# Replacements in a minibinder for 6-carboxy-5,6,7,8-tetrahydropterin synthase

The target is bacterial 6-carboxy-5,6,7,8-tetrahydropterin synthase.

Target sequence: MWIISKEFRFDAAHKLPHHDGKCQRLHGHSFVGKVSIKSDSLKSEGSQVGMVLDYGIIKKYLEPMRDRYLDHHYLNESTGLENPTSEELARWIFNYLKQDGLEGLYSVEIQETCTSSCIYFGEDEA

Starting binder, 77 residues: GEEEEEVTEEEQDAFKRNMEHAMDIVERVLEELRGNEPEVEEAEEEFIEAMRNKDWSAFVRVMRRIMRRREEEEEEN

The two are predicted to dock like this:
């Protein structure tokens, strides 16, 4: 069994309306995301021989989503999330990439700060 | 007559490279408006609209306008 991962970054603003502090007001972070792909086998032929999945393919799924919805956006509007916490963002990104066809998607991790992270593994029927 | 101050390409590029720092400034600006929720809401709407339109010049202009107004209020008091 193998797990491969690809990091991506985005700077974004958000509001957390139910928070009882400064996070209710508009603020932002440099987020670090990481997608992980799981496979029990490696490709046996072709340009991806010996790989779980080419990292360039993962990048092709990540960059359009990141640019259109995440990087330099106000997340509450761009994602439609009413309360975009790290947990809700991880889930949103996972579901987006799965619907877009990224096969083998295992988890999405979001770091809002350098000392904390949230990992979403999808729902059981994913 | 109020002509908007020109935001240079260099200023826009700096914002794009270090948006986290720019958002720290926005947070401070909004904190200075604490206790005047109509002004907070207006400023947030202006920042959000600039981001929606990817108009970073407008974003910087909002920031400068609020900071300038706060400086003038401090000088008067």
């Amino acid at each position: 069994m193998w797990i491969i991962s690809k990091e991506f970054r985005f700077d974004a603003a958000h509001k957390l309306p139910h928070h009882d502090g400064k996070c209710q007001r508009l603020h932002g972070h440099s987020f670090v995301g990481k997608v992980s792909i799981k496979s029990d086998s490696l490709k046996s032929e072709g340009s991806q021989v010996g790989m779980v999945l080419d990292y360039g393919i993962i990048k092709k799924y990540l960059e359009p989503m990141r640019d259109r919805y995440l990087d330099h956006h106000y997340l509450n509007e761009s994602t439609g999330l009413e309360n975009p916490t790290s947990e809700e963002l991880a889930r949103w990104i996972f579901n987006y990439l799965k619907q877009d066809g990224l096969e083998g998607l295992y988890s999405v991790e979001i770091q809002e700060t350098c000392t904390s992270s949230c990992i979403y593994f999808g729902e059981d029927e994913a | 007559g109020e002509e908007e101050e020109e935001v240079t390409e260099e200023e826009q590029d700096a914002f794009k490279r270090n948006m986290e720092h720019a958002m720290d400034i926005v947070e401070r600006v909004l904190e200075e408006l604490r206790g005047n929720e109509p002004e907070v809401e207006e400023a947030e709407e202006e920042f959000i609209e600039a981001m929606r339109n990817k108009d970073w010049s407008a974003f910087v202009r909002v920031m400068r306008r609020i900071m300038r107004r706060r400086e003038e209020e401090e000088e008067e008091n």

All structures here are predicted, and the binding outcomes are computed from them rather than measured.

## Helices 1 and 2 and the connecting surface

Trial 1. In the binder's helix 1, E20 lies against target H29 and S30, hydrogen bonding to S30, while E31 forms a salt bridge with target R25. Are the replacements E20I and E31D likely to hurt the interaction?

Prediction: No, they should help, and both enter the running best. I20 packs against target D11, G28 and H29, and D31 keeps the salt bridge. A nonpolar side chain may cover this strand surface better, though neither replacement is tested alone.

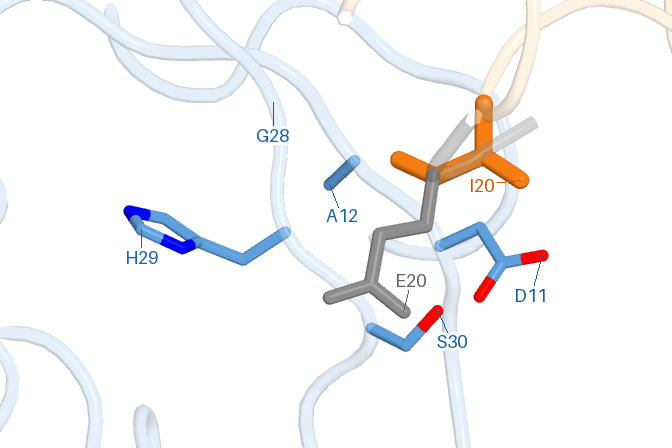
E20I beside target D11, G28, H29 and S30, with the old side chain gray, the new one orange and target residues blue. Throughout, dashed lines are the polar contacts of just the one model drawn; some don't hold up in repeat predictions, and the text doesn't count them.

Trial 2. The binder's loop residue K54 hydrogen bonds to target H73 and the backbone of H72. How would you characterise the outcome of K54R?

Prediction: Essentially unchanged binding, so K54 stays. Arginine keeps those bonds, reaches the backbone of target D71 and rests against both histidines. Binder D31 loses its bridge to target R25 while binder E37 gains one, and the changes bring no clear advantage.

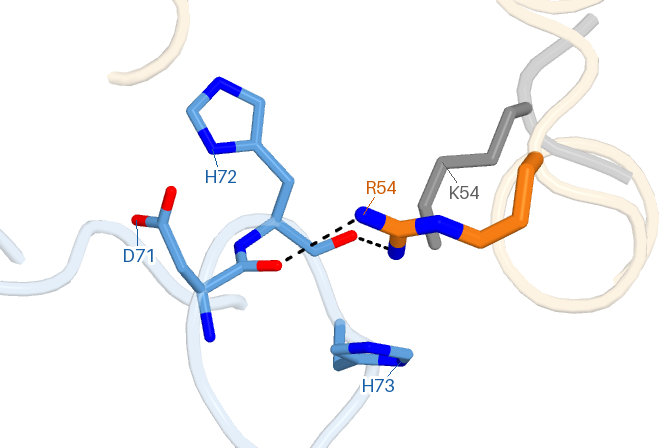
K54R with target D71, H72 and H73.

Trial 3. Binder E44, in helix 2, packs against target K15 and L26, with a salt bridge to K15 and a hydrogen bond to the L26 backbone. What is the net effect of E44R?

Prediction: A large loss in binding. Those contacts disappear, and R44 sits near target R25. This positively charged patch probably favors an acid and repels arginine.

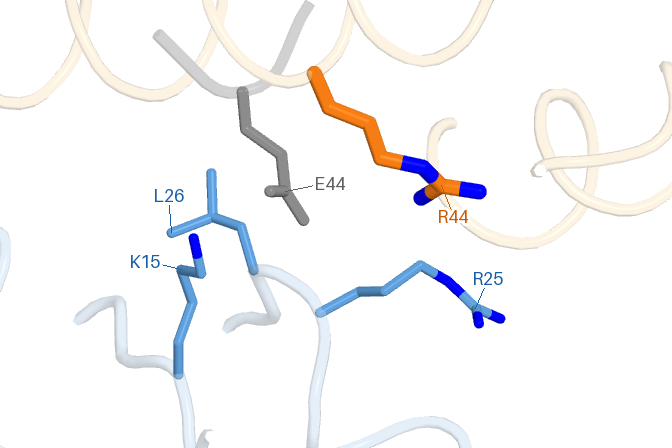
E44R with target K15, R25 and L26.

Trial 4. Binder M23, in helix 1, nestles against target A13, L26, H27 and G28. Does M23Y reduce the binder's hold?

Prediction: Yes, greatly. Y23 lies against target D11, A12 and G28 and hydrogen bonds to the D11 and A12 backbone, while binder K16 loses its bond to target H72. The rigid ring may be too bulky here, unsettling the rest of the helix.

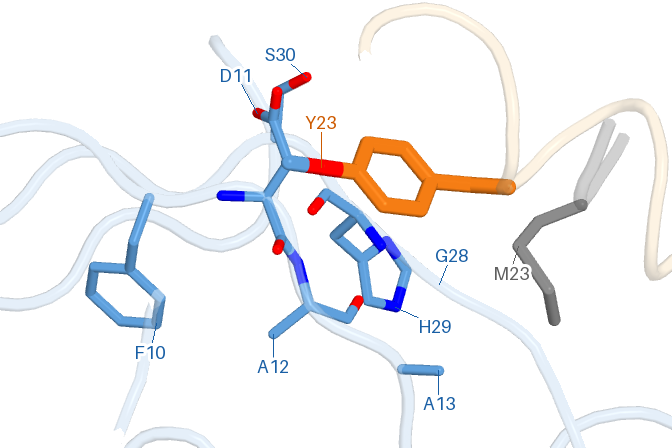
M23Y among target D11, A12, A13 and G28.

Trial 5. Binder F47, in helix 2, rests on target L26. Is binding impaired by F47S?

Prediction: Yes, impaired. Serine hardly reaches the leucine, and although binder M51 now contacts it, the small polar side chain probably leaves a gap in the hydrophobic packing.

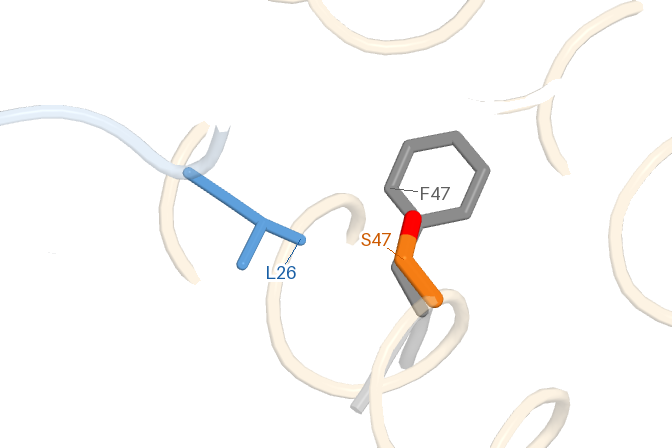
F47S beside target L26.

## The binder's methionines and their neighbours

Trial 6. Binder K16 touches target H72 through packing and a backbone hydrogen bond, I20 covers target D11, G28 and H29, and M51 in helix 2 meets target A13, H73 and Y74. True or false: K16Q, I20T and M51N together would cost some binding?

Prediction: True, much binding is lost. Q16 keeps the backbone bond, T20 hydrogen bonds to target D11 and S30, and N51 to the H72 backbone. These polar contacts apparently cannot make up for the lost nonpolar packing, though the blame cannot be divided.

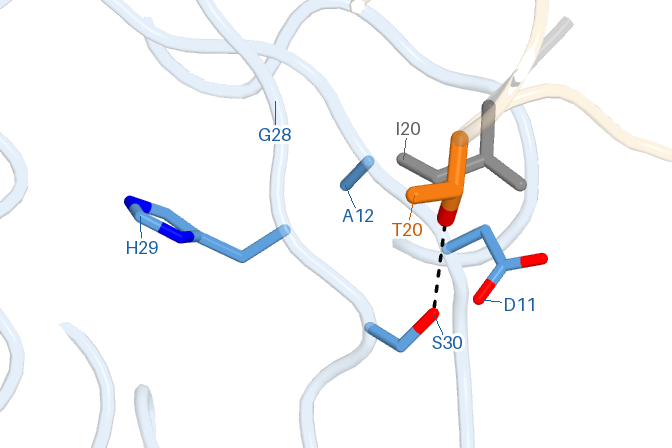
I20T with target D11, G28, H29 and S30.

Trial 7. Is M23L, replacing the methionine that touches target A13, L26, H27 and G28, likely to hurt the interaction?

Prediction: No, it probably stays about the same, and M23 is kept. Leucine contacts only target A13 and G28. Unlike tyrosine, a medium-sized aliphatic side chain seems to fit well enough.

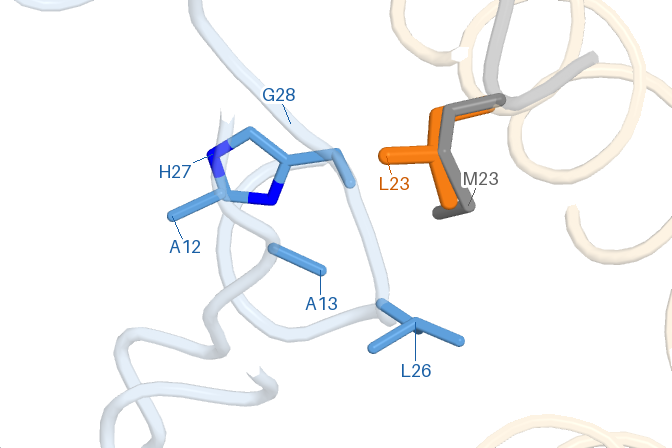
M23L with target A13, L26, H27 and G28.

Trial 8. Binder M19, in helix 1, lies against target A12 and H72, and M51 against A13, H73 and Y74. How would you characterise M19F with M51L?

Prediction: Binding is about unchanged, and neither is adopted. F19 also reaches target D11, whereas L51 only grazes A13, H72 and Y74. Both positions may tolerate other hydrophobic shapes, or a gain may offset a loss.

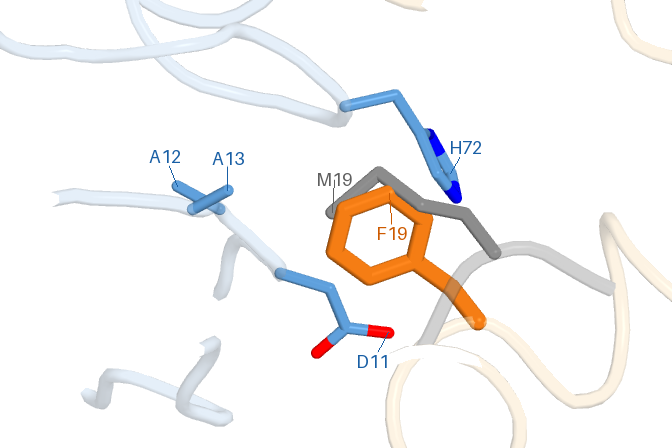
M19F with target D11, A12 and H72.

## The side facing target H72

Trial 9. Binder K16 contacts target H72, K54 hydrogen bonds to H72 and H73, and F59 in helix 3 has no lasting target contact. What is the net effect of K16R, K54R and F59A?

Prediction: A net gain in binding, and all three join the running best. R16 keeps the backbone bond, R54 spans target D71 to H73, and A59 remains out of contact. Since K54R alone changed little, the gain presumably needs at least one of the others, but the contacts do not explain it.

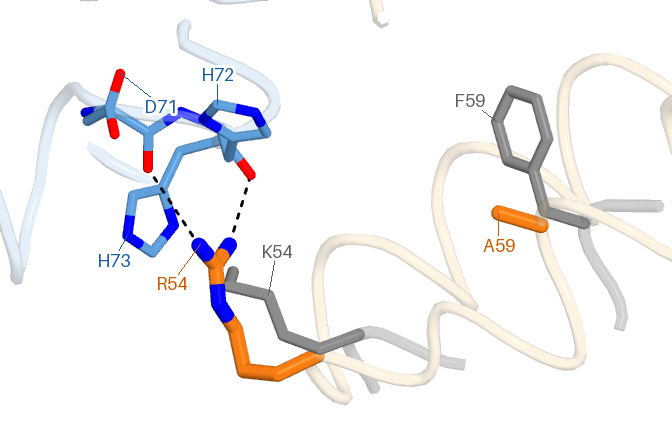
K54R and F59A, with target D71, H72 and H73.

Trial 10. Binder R54 hydrogen bonds to target H73 and the backbone of D71 and H72, while W56 in helix 3 leans on H72. Do R54Y and W56T weaken the hold?

Prediction: Yes, severely. Y54 bonds to target D71 and touches H72 but loses H73, and T56 makes no lasting contact. Binder R16 also loses its bond to H72, so the grip around this histidine probably loosens.

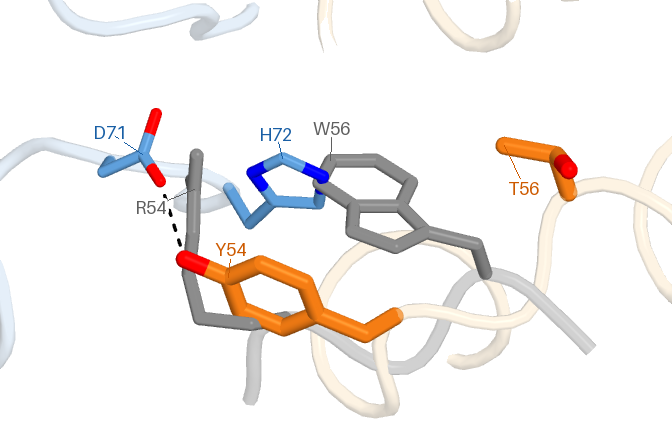
R54Y and W56T near target D71 and H72, with the old binder laid onto the new pose.

Trial 11. Binder R16 bonds to target H72 through the backbone, I20 covers target D11, G28 and H29, and R54 spans target D71 to H73. Is binding impaired by R16K, I20F and R54Q?

Prediction: Yes, impaired. K16 keeps its bond, but F20 shifts to target H29 and S30, and Q54 no longer reaches D71. Binder M23 loses target A13 and H27, perhaps because the neighbouring ring displaces it, although any of the replacements could contribute.

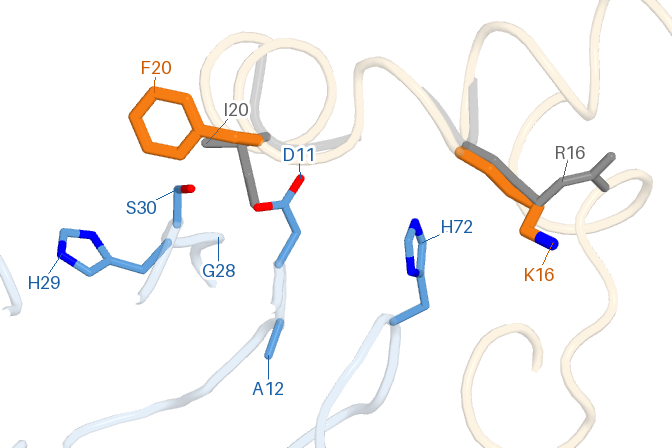
I20F and R16K with target D11, G28, H29, S30 and H72.

Trial 12. Binder M19 packs against target D11, A12 and H72, F47 now only brushes target L26, and R54 holds target D71 to H73. True or false: M19D, F47W and R54W would cost some binding?

Prediction: True, and the loss is large. The complex cannot be modelled reliably, so its contacts are unknown. An acid near target D11 and crowding by the tryptophans are both plausible causes.

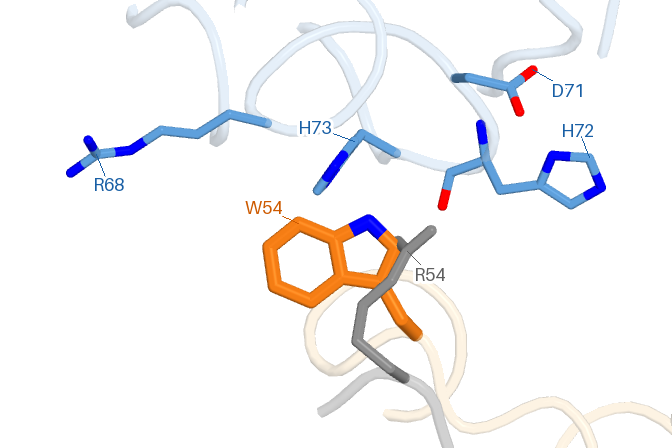
R54W near target D71, H72 and H73, with the variant laid onto the earlier design's pose.

## Helices 1 and 2 around target L26 and the strands

Trial 13. Binder F47 makes only slight contact with target L26. Is F47K likely to hurt the interaction?

Prediction: Yes, badly, and no dependable binding arrangement emerges. Losing so light a contact hardly explains this. Lysine may bring charge into a nonpolar site, or the ring may support the binder's own fold.

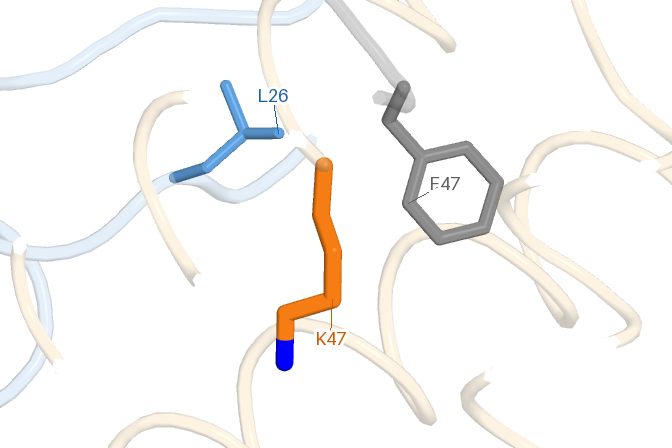
F47K beside target L26, with the variant laid onto the earlier design's pose.

Trial 14. Binder I20 sits on target D11, G28 and H29, and R54 bonds along target D71 to H73. How would you characterise I20H with R54N?

Prediction: Strongly impaired binding. H20 trades that packing for a hydrogen bond to target S30, and N54 scarcely meets H72. Asparagine is probably too short for this loop, though both sites lose contacts and either could be responsible.

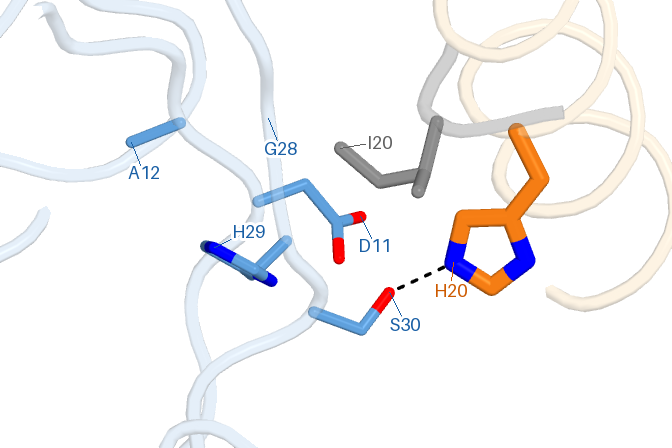
I20H with target D11, G28, H29 and S30.

Trial 15. Binder I20 covers target D11, G28 and H29, V40 in helix 2 grazes target R25, and M51 touches target A13. What is the net effect of I20V, V40L and M51F?

Prediction: Little or no net effect, so the running best stands. V20 retains isoleucine's partners, L40 has no lasting contact, and F51 adds target H72 and H73. Keeping these sites hydrophobic probably preserves the fit.

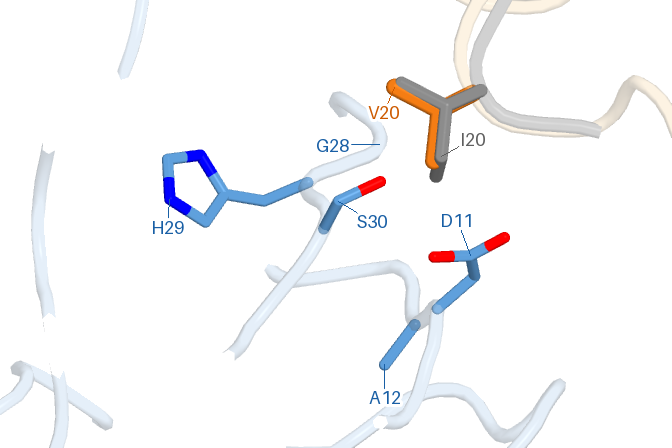
I20V with target D11, G28 and H29.

Trial 16. Binder R16 has a backbone hydrogen bond to target H72, and R52 in helix 2 forms a salt bridge with target E77. Do R16T and R52Q reduce the hold?

Prediction: Yes, sharply, leaving the binder's placement uncertain. Glutamine cannot form the salt bridge, and threonine is less favorable in a helix, so either might contribute.

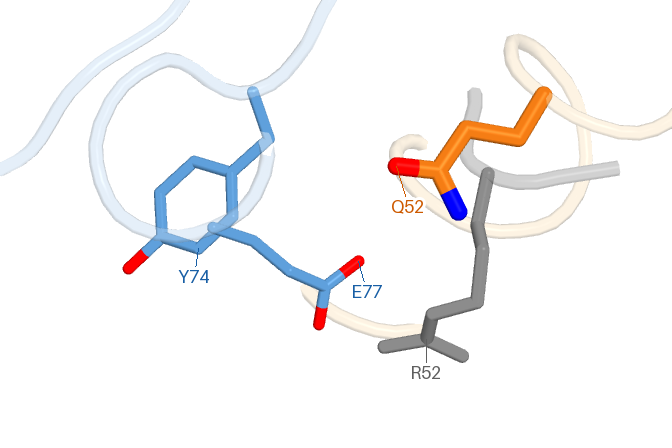
R52Q near target Y74 and E77, with the variant laid onto the earlier design's pose.

Trial 17. Binder E44 pairs with target K15 and bonds to the L26 backbone, while I48 in helix 2 packs against target L26 and Y74. Is binding impaired by E44R with I48V?

Prediction: Yes, impaired. R44 presses against the like-charged target R25, and V48 touches K15 and L26 but loses Y74. Charge reversal is again the likely cause. The drop is smaller than in trial 3, but the running best differs, so valine cannot be credited.

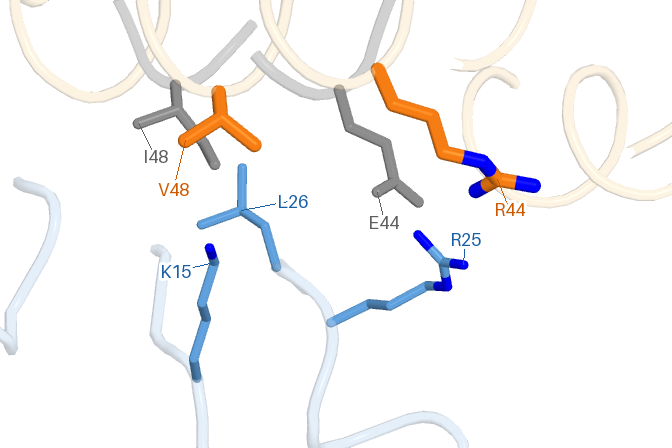
E44R and I48V near target K15, R25 and L26, with the old binder laid onto the new pose.

Trial 18. Binder E27, in helix 1, lightly touches target K22 and H27, and R54 bonds along target D71 to H73. True or false: E27D with R54Y would cost some binding?

Prediction: True, a great deal, and no trustworthy complex is modelled. Tyrosine probably cannot reproduce arginine's hydrogen bonds, as in trial 10, though it is never tested alone.

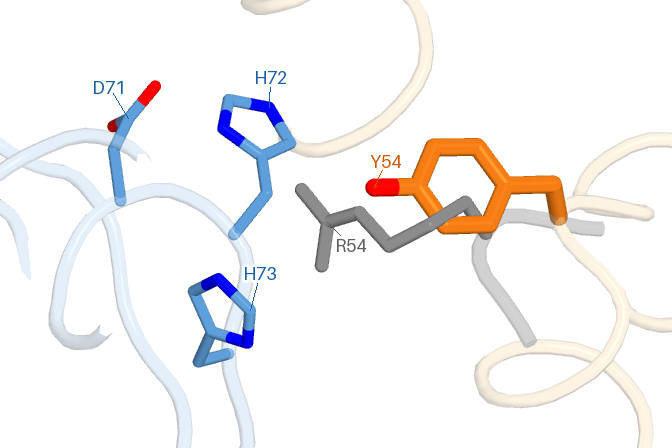
R54Y near target D71, H72 and H73, with the variant laid onto the earlier design's pose.

Trial 19. Binder V26, in helix 1, has no lasting contact with the target. Is V26L likely to hurt the interaction?

Prediction: No, it should help, and it joins the running best. The new leucine just reaches the target's own L26, and binder F47 packs against that residue again. The longer side chain may fill out this hydrophobic cluster or stabilise the helix.

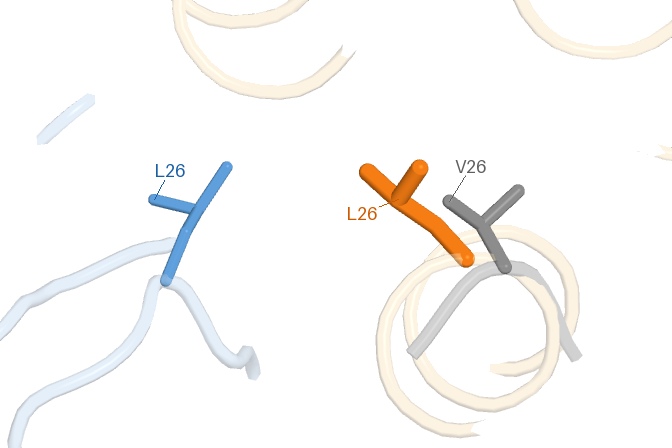
Binder V26L beside target L26.

## The interface as a whole

The overall best carries K16R, E20I, V26L, E31D, K54R and F59A. It is predicted to bind far better than the start, with a confidently modelled interface.

Final sequence: GEEEEEVTEEEQDAFRRNMIHAMDILERVLDELRGNEPEVEEAEEEFIEAMRNRDWSAAVRVMRRIMRRREEEEEEN

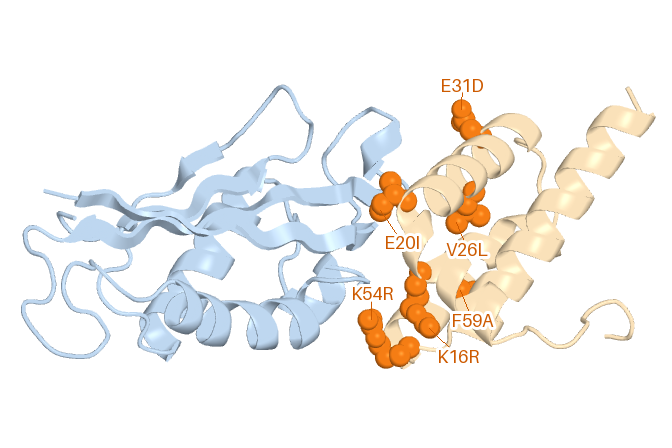
The whole final complex, with the target pale blue, the binder pale orange and side chains that differ from the start as orange spheres.

The predictions favor a hydrophobic centre. Binder position 20 suits isoleucine or valine against target D11, G28 and H29, and position 23 suits methionine or leucine against A13 and G28. Binder F47 and I48, supported by leucine at 26, surround target L26, while positions 19 and 51 appear to accept several hydrophobic shapes.

Around that centre, they favor an acid at binder position 44 for target K15 and arginine at 54 along target D71 to H73, where lysine also serves. The best design also keeps R16 and W56 against target H72, D31 paired with target R25, and R52 paired with target E77, though their separate contributions are untested.

The clearest things to avoid are arginine at binder position 44, tyrosine at 23, and serine or lysine at 47. Threonine, histidine or phenylalanine at 20, and aromatic or shorter neutral side chains at 54, also accompany predicted losses, but only in combination with other replacements.